A nanobody against a bacterial polyvalent protein-associated domain

A tryptophan sits in a loop of the site we are looking at today, close to a helix lined with acidic and hydrophobic side chains. The target is a bacterial large polyvalent protein-associated domain-containing protein, possibly just one domain of it, and the binder is a nanobody. Nobody has measured binding here; every structure and outcome is a computed prediction.

Here is the target: MDDILNKDERFRYMLLDRMRTDCEYYLGNGGRNARELWAGDEQLQIEYMVALYNSFDEDSKPQWLTLDEIYEFKELMCDNSYK

And here is the starting nanobody: QVQLQESGGGLVQAGGSLTLSCAVSGLNIRRIRMGWFRQAPGKEREFVAAIMGVRDRTYYTDSVKGRFTISRDNAKNTVFLQMNSLKPEDTAVYYCAAASYRLRGYGISLSEVQYWGQGTQVTVSS

Computed backbone of the complex, before any changes:
């Protein structure tokens, strides 16, 4: 965790975007296979994404992802009622 | 095998109401985009309504807003289209459609549909 949060801002944007893309693939055509996720695990993926999102100041938050959208991923990926 | 089976079509007077159902097997409708399309004779199949996401976000084509309501019963794995204030121009074959999940989207394009139902005829008489 701390290793990725210590990276520069450009790296953290790129990683968060990669993880967002991984979640969409996982839920779409990726067959809900955890190996498609950067973190390799549904719960851990969400934990990293929340940490990365919160690592940005309010005026630097990405416009292509919101915290509510990360929590939608959490419900779809981690809650058994959606599996 | 994924199957989408529509029911509830029929003949109805203008101003009337009708409820369409789409029973789905082989997919969990909670995880995907579900929607309705319609095709009038001699016209292209057009988007009507979609429902998606954990908060049941809904989207409607302009001509049906305020008259049609899409909903789903996740326990029965069934999608509904409540059609009120029906007009002769609503006459069409109505198709249930399924498309893969997307985080952001305001409906379903024809190219995104992975599974279609067989269709159910709705006829609105004047």
């Amino acid at each position: 965790m701390d290793d990725i949060l210590n990276k520069d801002e450009r790296f953290r944007y790129m990683l968060l975007d990669r993880m967002r893309t991984d979640c969409e693939y996982y839920l779409g055509n990726g067959g809900r296979n955890a190996r498609e996720l950067w973190a390799g695990d549904e719960q851990l993926q969400i934990e990293y994404m929340v940490a990365l999102y919160n690592s940005f100041d309010e005026d630097s938050k990405p416009q292509w992802l919101t915290l509510d959208e990360i929590y939608e991923f959490k419900e779809l990926m981690c809650d058994n009622s959606y599996k | 095998q994924v199957q989408l089976q529509e029911s509830g079509g029929g003949l109805v007077q203008a101003g009337g109401s009708l409820t369409l159902s789409c029973a789905v097997s082989g997919l969990n409708i909670r995880r995907i985009r579900m929607g309705w399309f319609r095709q009038a004779p001699g016209k292209e199949r057009e988007f009507v309504a979609a429902i998606m996401g954990v908060r049941d976000r809904t989207y409607y084509t302009d001509s049906v807003k305020g008259r049609f309501t899409i909903s789903r019963d996740n326990a029965k794995n069934t999608v509904f289209l409540q059609m009120n204030s029906l007009k002769p121009e609503d006459t069409a074959v109505y198709y249930c459609a399924a498309a893969s999940y997307r985080l952001r989207g305001y409906g379903i394009s024809l190219s995104e549909v992975q599974y279609w139902g067989q269709g159910t005829q709705v006829t609105v008489s004047s």

Numbering runs sequentially along each chain, with no antibody scheme. At the outset, the nanobody's CDR1 lies against the target's tail, CDR2 meets the acidic helix, and CDR3 reaches from target L27 across to that tryptophan, W64. Each step mutates the nanobody and is compared with the working design, the best one so far.

We begin with N to S at position 28 in CDR1 and R to N at position 55 in CDR2. The asparagine grazes target S81, Y82 and K83, and the arginine has no steady partner. The result is a large predicted loss, with no trustworthy pose. Such faint starting contacts do not explain it.

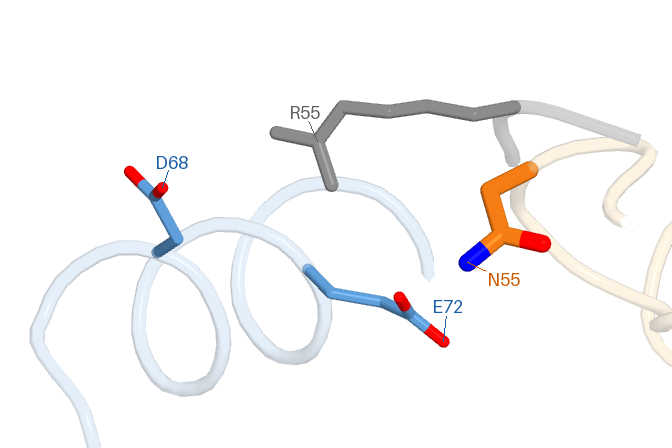
R to N at position 55, overlaid on the earlier pose near target D68 and E72, with the old side chain gray, the new one orange and target residues blue. The close-ups each come from a single predicted structure, whose polar contacts are dashed; the discussion ignores those that don't recur across predictions.

Next come R to T at position 31 in CDR1 and R to N at position 104 in CDR3. R31 rests on target Y82, near the like-charged target R32, while R104 lies on target W64 and forms a salt bridge with E69. This pair is far inferior by the score, and its placement is uncertain. Asparagine is short and neutral, so losing that bridge is a plausible cause.

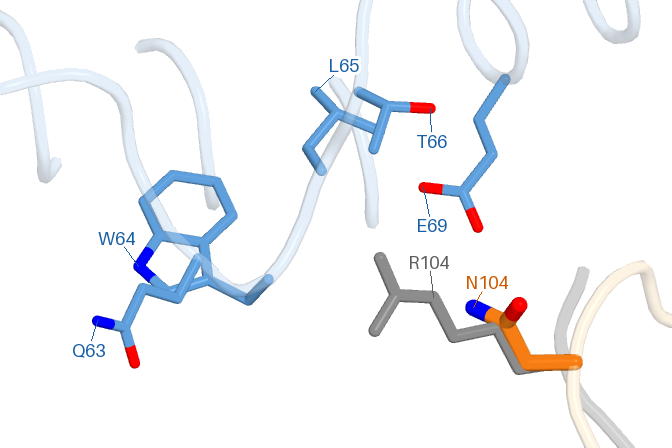
R to N at position 104, overlaid on the earlier pose beside target W64 and E69.

Within CDR3, take S to Y at position 100 and L to F at position 103. The serine skims target G28 and N29. The leucine contacts target E24, E69 and F73, and makes a backbone hydrogen bond with E24. Binding is predicted to weaken sharply, and no reliable complex emerges. Both side chains grow, so either might crowd the interface.

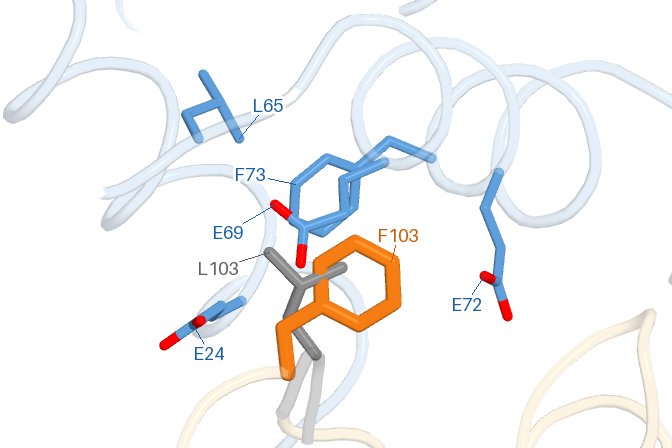
L to F at position 103, with target E24, L65, E69 and F73.

Now we pair R to E at position 31 with L to H at position 103, changing the residues on target Y82 and F73 respectively. The predicted loss is large, with no settled pose. Glutamate ought to suit the nearby target R32, but histidine may be too polar for the patch around F73.

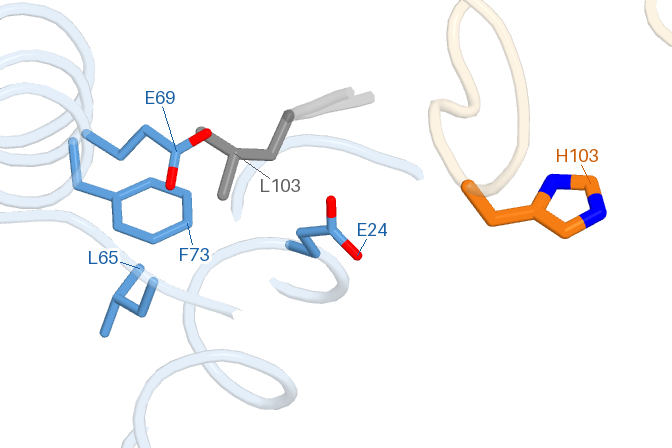
L to H at position 103, overlaid on the earlier pose among target E24, L65, E69 and F73.

The next step combines S to Y at position 100, beside target G28, with Y to L at position 101. The nanobody's Y101 lies across target L27 and L76 and hydrogen-bonds to E72. By the score, the variant is far inferior, and it cannot be placed with confidence. Leucine may cover less than the ring does, although tyrosine at 100 is also a suspect, having now appeared in two large losses.

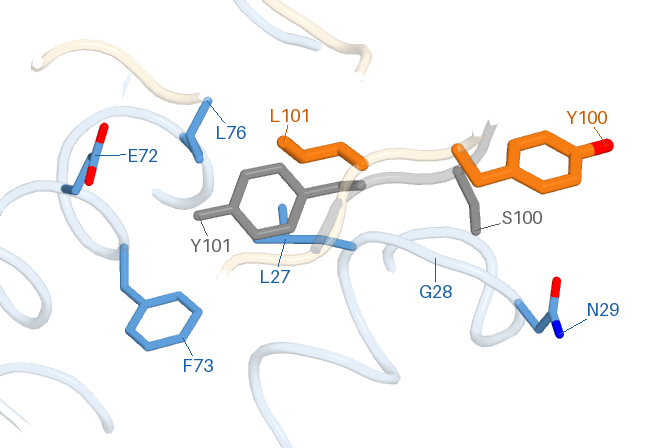
Y to L at position 101 and S to Y at position 100, near target L27, G28 and L76.

Here four mutations arrive together: N to T at position 28, R to S at position 31, R to S at position 55 and R to K at position 102. The first two sit by target Y82, R55 has no regular contact, and R102 brushes target E24. They are predicted to weaken binding greatly, leaving the pose in doubt. Less positive charge near an acidic surface could contribute, but we cannot single out a mutation.

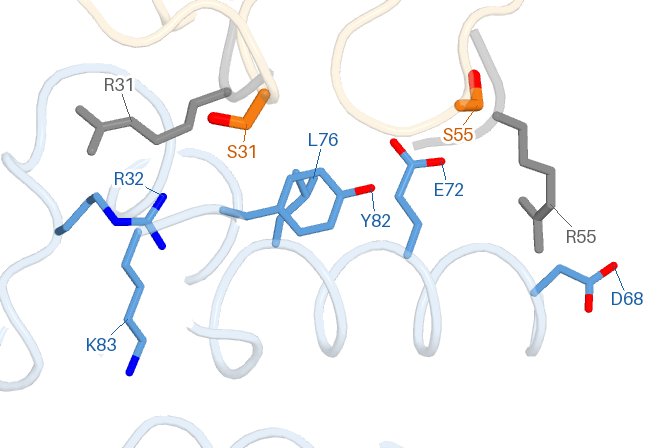
R to S at positions 31 and 55, overlaid on the earlier pose with target R32, D68, E72 and Y82.

Consider V to T at position 54 in CDR2, together with L to F at position 103. The valine nestles among target E72, E75, L76 and Y82, and the leucine among E24, E69 and F73. We get a large predicted gain, and this becomes the working design. T54 keeps the valine's neighbors and adds a hydrogen bond to E75 and a backbone one with E72. F103 extends its reach to target R20 and L65. Elsewhere, nanobody R55 gains a salt bridge with target D68, while Y101 trades its bond to E72 for contact with F73. A hydroxyl among acids and a broader hydrophobic face both make sense, though we cannot divide the credit. In hindsight, the earlier loss with F103 probably came from its partner, Y100.

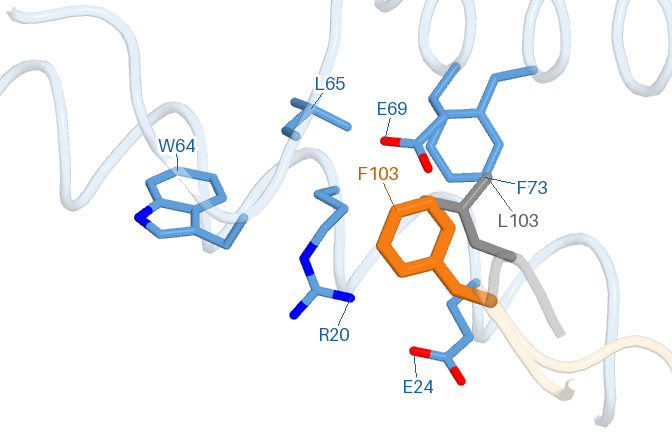
L to F at position 103, surrounded by target R20, E24, L65, E69 and F73.

From there we try M to Q at position 52 in CDR2 and G to E at position 107 in CDR3, neither in steady contact with the target. The variant is superior by the score, so both mutations stay. The new residues make no lasting contact either, but nanobody R55 settles against target E72, and R104 lies on W64 again and bonds to its backbone. Any benefit is presumably indirect, perhaps through loop shape.

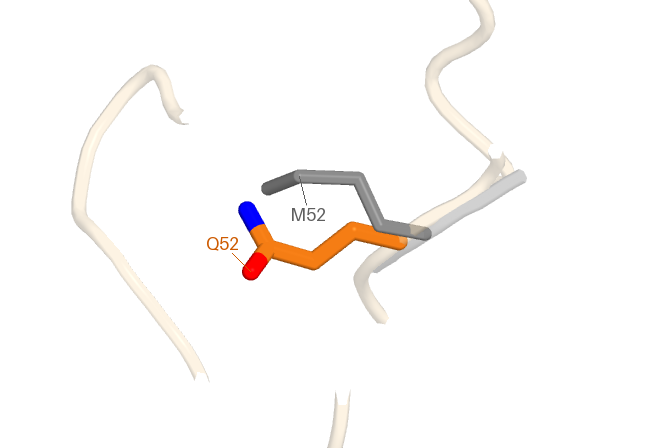
M to Q at position 52, with no target residue close enough to draw.

Then come R to L at position 30 in CDR1 and Y to V at position 106 in CDR3. The arginine leans on target Y82 and bonds to the backbone of S81; the tyrosine has no stable target contact. This is a predicted loss, and we keep the working design. L30 still touches Y82, and nanobody N28 takes over the bond to S81, while V106 stays clear of the target. With that compensation, the cost may lie in CDR3, where R104 loses its bond to target W64.

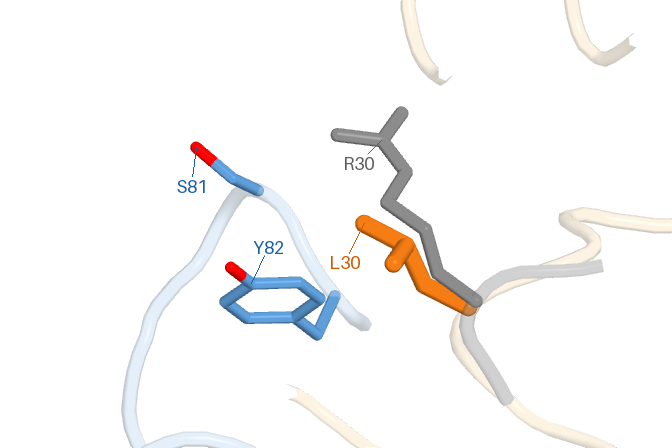
R to L at position 30, beside target S81 and Y82.

Our next set is R to S at position 31, T to V at position 54, S to G at position 100 and F to L at position 103. R31 by now bonds to the backbone of target Y82 and K83, T54 bonds to E72 and E75, S100 rests on G28, and F103 spans R20 to F73. Predicted binding weakens greatly. S31 leaves the target's tail, G100 makes only glancing contact, V54 lacks the hydrogen bonds, and L103 falls short of R20 and L65. Undoing the earlier pair at 54 and 103 likely explains much of this.

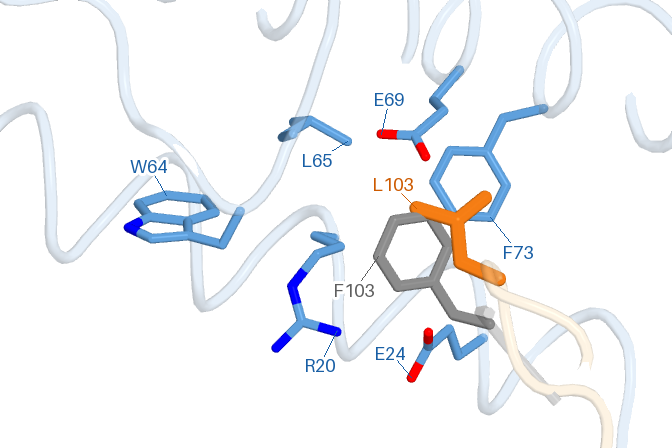
F to L at position 103, with target R20, L65 and F73.

Now take Q to P at position 52 and Y to F at position 101. The glutamine has no steady partner, and the tyrosine covers target L27, F73 and L76. The variant proves far inferior by the score, with no dependable pose. Phenylalanine keeps the ring, and the tyrosine hydroxyl had no regular target bond at this stage, so contacts explain little. Proline may distort CDR2.

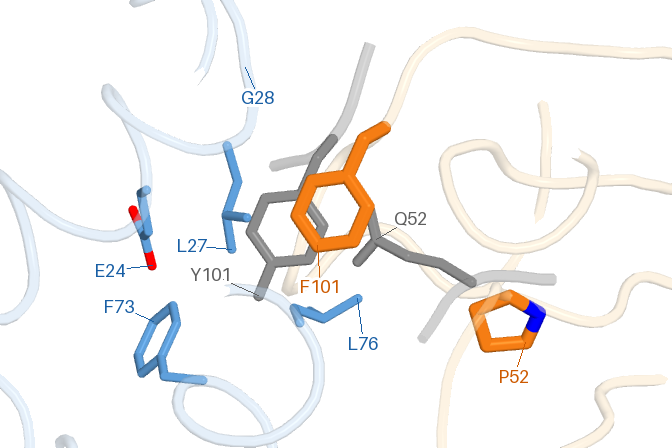
Y to F at position 101 and Q to P at position 52, with target L27, F73 and L76.

In CDR2, we make R to K at position 55 and R to N at position 57. R55 forms salt bridges with target D68 and E75, and R57 with D68 and E72. The score is essentially unchanged, and the working design stands. Yet K55 only brushes E72, and N57 has no steady contact. These bridges seem dispensable in this background, perhaps because water competes well for surface charges.

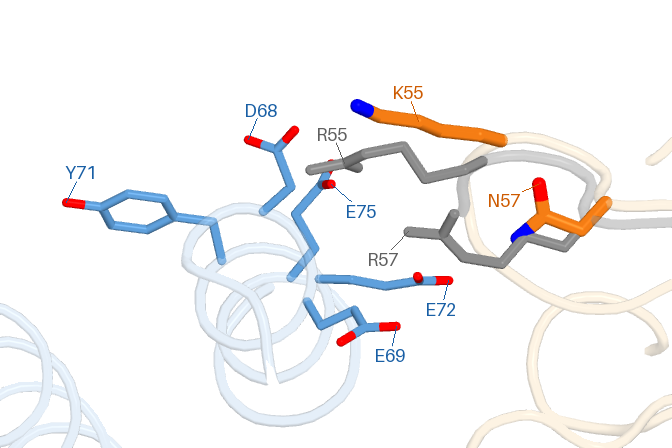
R to K at position 55 and R to N at position 57, facing target D68, E72 and E75.

The following step is F to Y at position 103 with Q to E at position 114, also in CDR3. The phenylalanine fills the patch around target L65 and F73, and the glutamine skims N29. Binding is predicted to weaken, so neither is kept. Y103 preserves the packing and adds hydrogen bonds to target E69 and the W64 backbone, while E114 still skims N29. Nanobody R31, T54 and S100 each lose some packing. The new bonds may not repay burying a hydroxyl, or the added negative charge may be unwelcome.

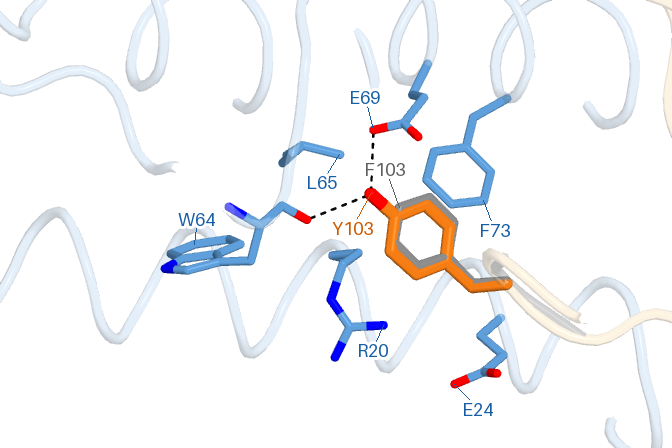
F to Y at position 103, near target W64, L65, E69 and F73.

We turn to T to F at position 54, S to K at position 100, F to L at position 103 and I to L at position 108. These replace the residues on target E75, G28 and F73, along with a CDR3 isoleucine that has no steady contact. A large predicted loss follows, and the pose is unresolved. Crowding at 54 or 100 and reduced coverage at 103 are all candidates.

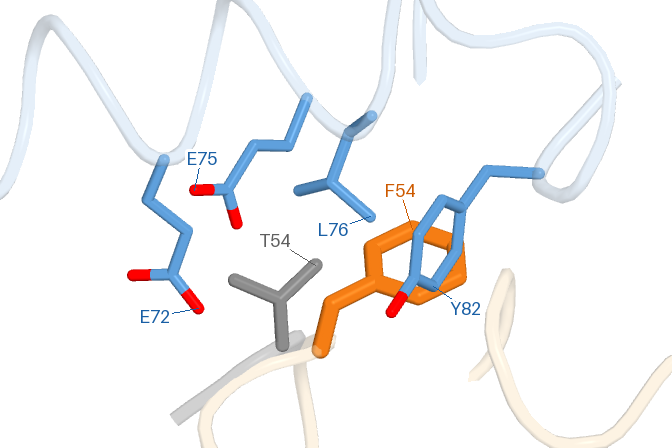
T to F at position 54, overlaid on the earlier pose among target E72, E75, L76 and Y82.

Another step joins T to Y at position 54 with S to A at position 100. The threonine is tucked against target E72, E75, L76 and Y82, and the serine against G28. By the score, this is far inferior. Y54 touches only E72, A100 loses hold of G28, and nanobody R55 and Y101 give up contacts with target E75 and F73. The ring probably cannot fit where threonine does, which agrees with the phenylalanine variant.

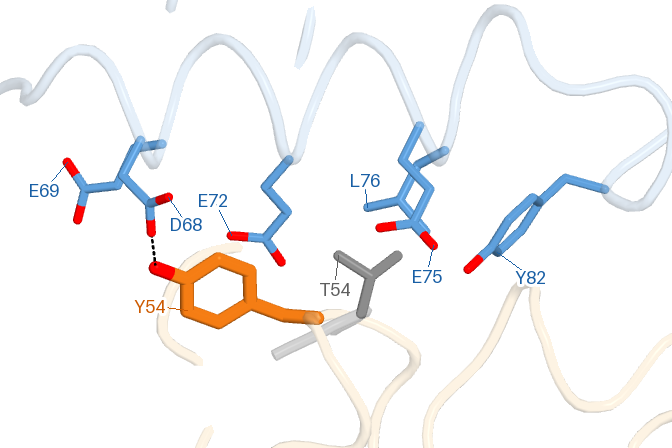
T to Y at position 54, with target E72, E75, L76 and Y82.

Back in CDR3, we try Y to D at position 101 and F to M at position 103, replacing the two rings that flank target F73. The pair is predicted to weaken binding severely, with no credible pose. Aspartate brings a charge to the hydrophobic surface of target L27 and L76, and methionine lacks a flat face, so both could contribute.

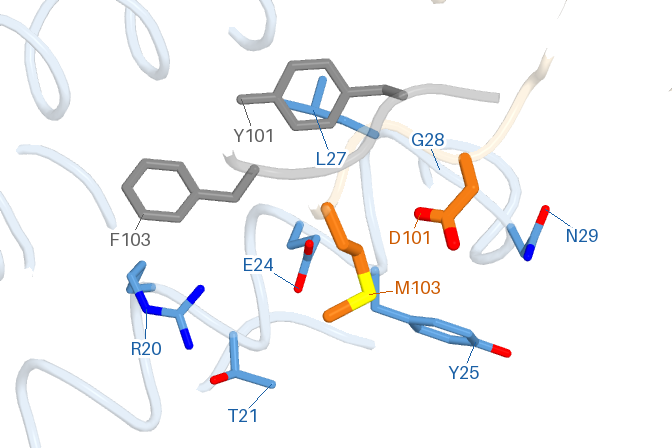
F to M at position 103 and Y to D at position 101, overlaid on the earlier pose near target R20, E24 and L27.

Now combine R to L at position 30, R to T at position 31, S to P at position 100 and G to I at position 105. Both arginines grip the target's tail around Y82, the serine rests on G28, and the glycine in CDR3 has no steady contact. The outcome is a predicted gain, and all four enter the working design. L30 and T31 lie against Y82, P100 touches both G28 and N29, and I105 stays off the target. Nanobody Y101 also reaches target E24. Proline may steady the loop, and threonine removes a positive charge near target R32, though neither effect is isolated. L30 and T31 each appeared in an earlier loss, so the accompanying mutations and background evidently matter.

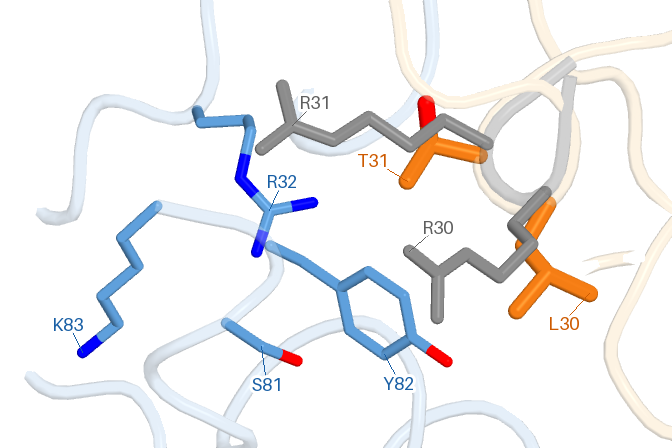
R to T at position 31 and R to L at position 30, beside target R32, S81, Y82 and K83.

Then we make G to S at position 53 in CDR2 and Y to T at position 101. The glycine grazes target E72, and the tyrosine spreads over E24, L27, F73 and L76. This gives a large predicted loss and no convincing pose, so it is set aside. Threonine is probably too small to cover that surface, and serine may also strain CDR2.

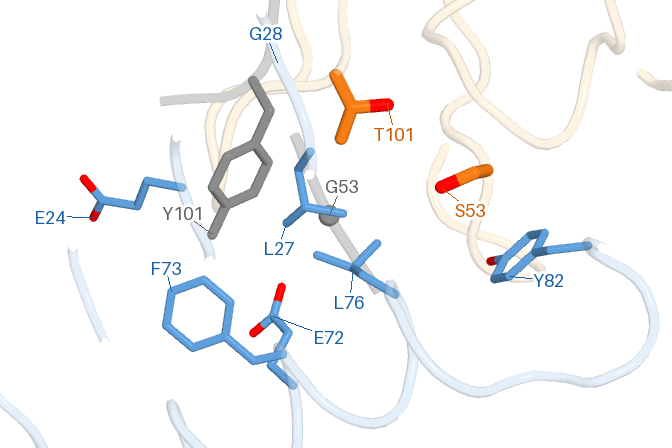
Y to T at position 101 and G to S at position 53, overlaid on the earlier pose with target L27, E72, F73 and L76.

The best design is therefore that working design, carrying L30, T31, Q52, T54, P100, F103, I105 and E107. It is far superior to the start by the score, and its interface is predicted with confidence.

Here is its sequence: QVQLQESGGGLVQAGGSLTLSCAVSGLNILTIRMGWFRQAPGKEREFVAAIQGTRDRTYYTDSVKGRFTISRDNAKNTVFLQMNSLKPEDTAVYYCAAAPYRFRIYEISLSEVQYWGQGTQVTVSS

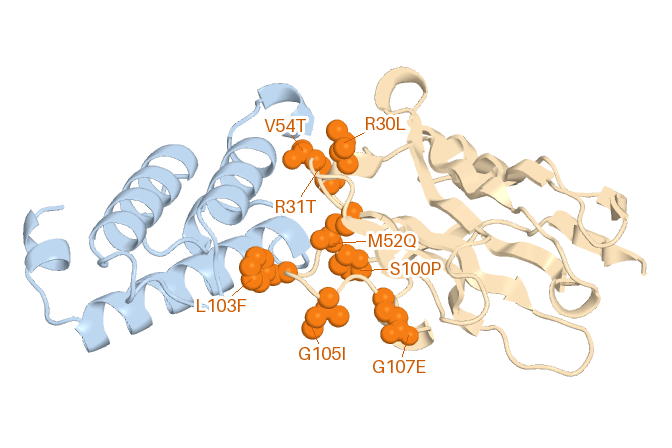
The final complex, with the target pale blue, the nanobody pale orange and side chains that differ from the start as orange spheres.

So what does this target want? The predictions favor two aromatic residues in the nanobody's CDR3: tyrosine at 101 over target L27, F73 and L76, and phenylalanine at 103 reaching R20, L65 and F73. They favor a small hydroxyl-bearing threonine at 54, bonded to target E75, and a compact residue at 100, with proline fitting against G28 and N29. Arginine at 104, on target W64 and E69, looks worth keeping. Target Y82 accepts uncharged packing from positions 30 and 31, and the salt bridges from 55 and 57 appear optional once T54 and F103 are in place.

The predictions disfavor rings at 54, long or bulky side chains at 100, smaller or more polar residues at 103, and every replacement tried at 101. Because mutations always came in groups, these preferences remain inferences about the modelled complex.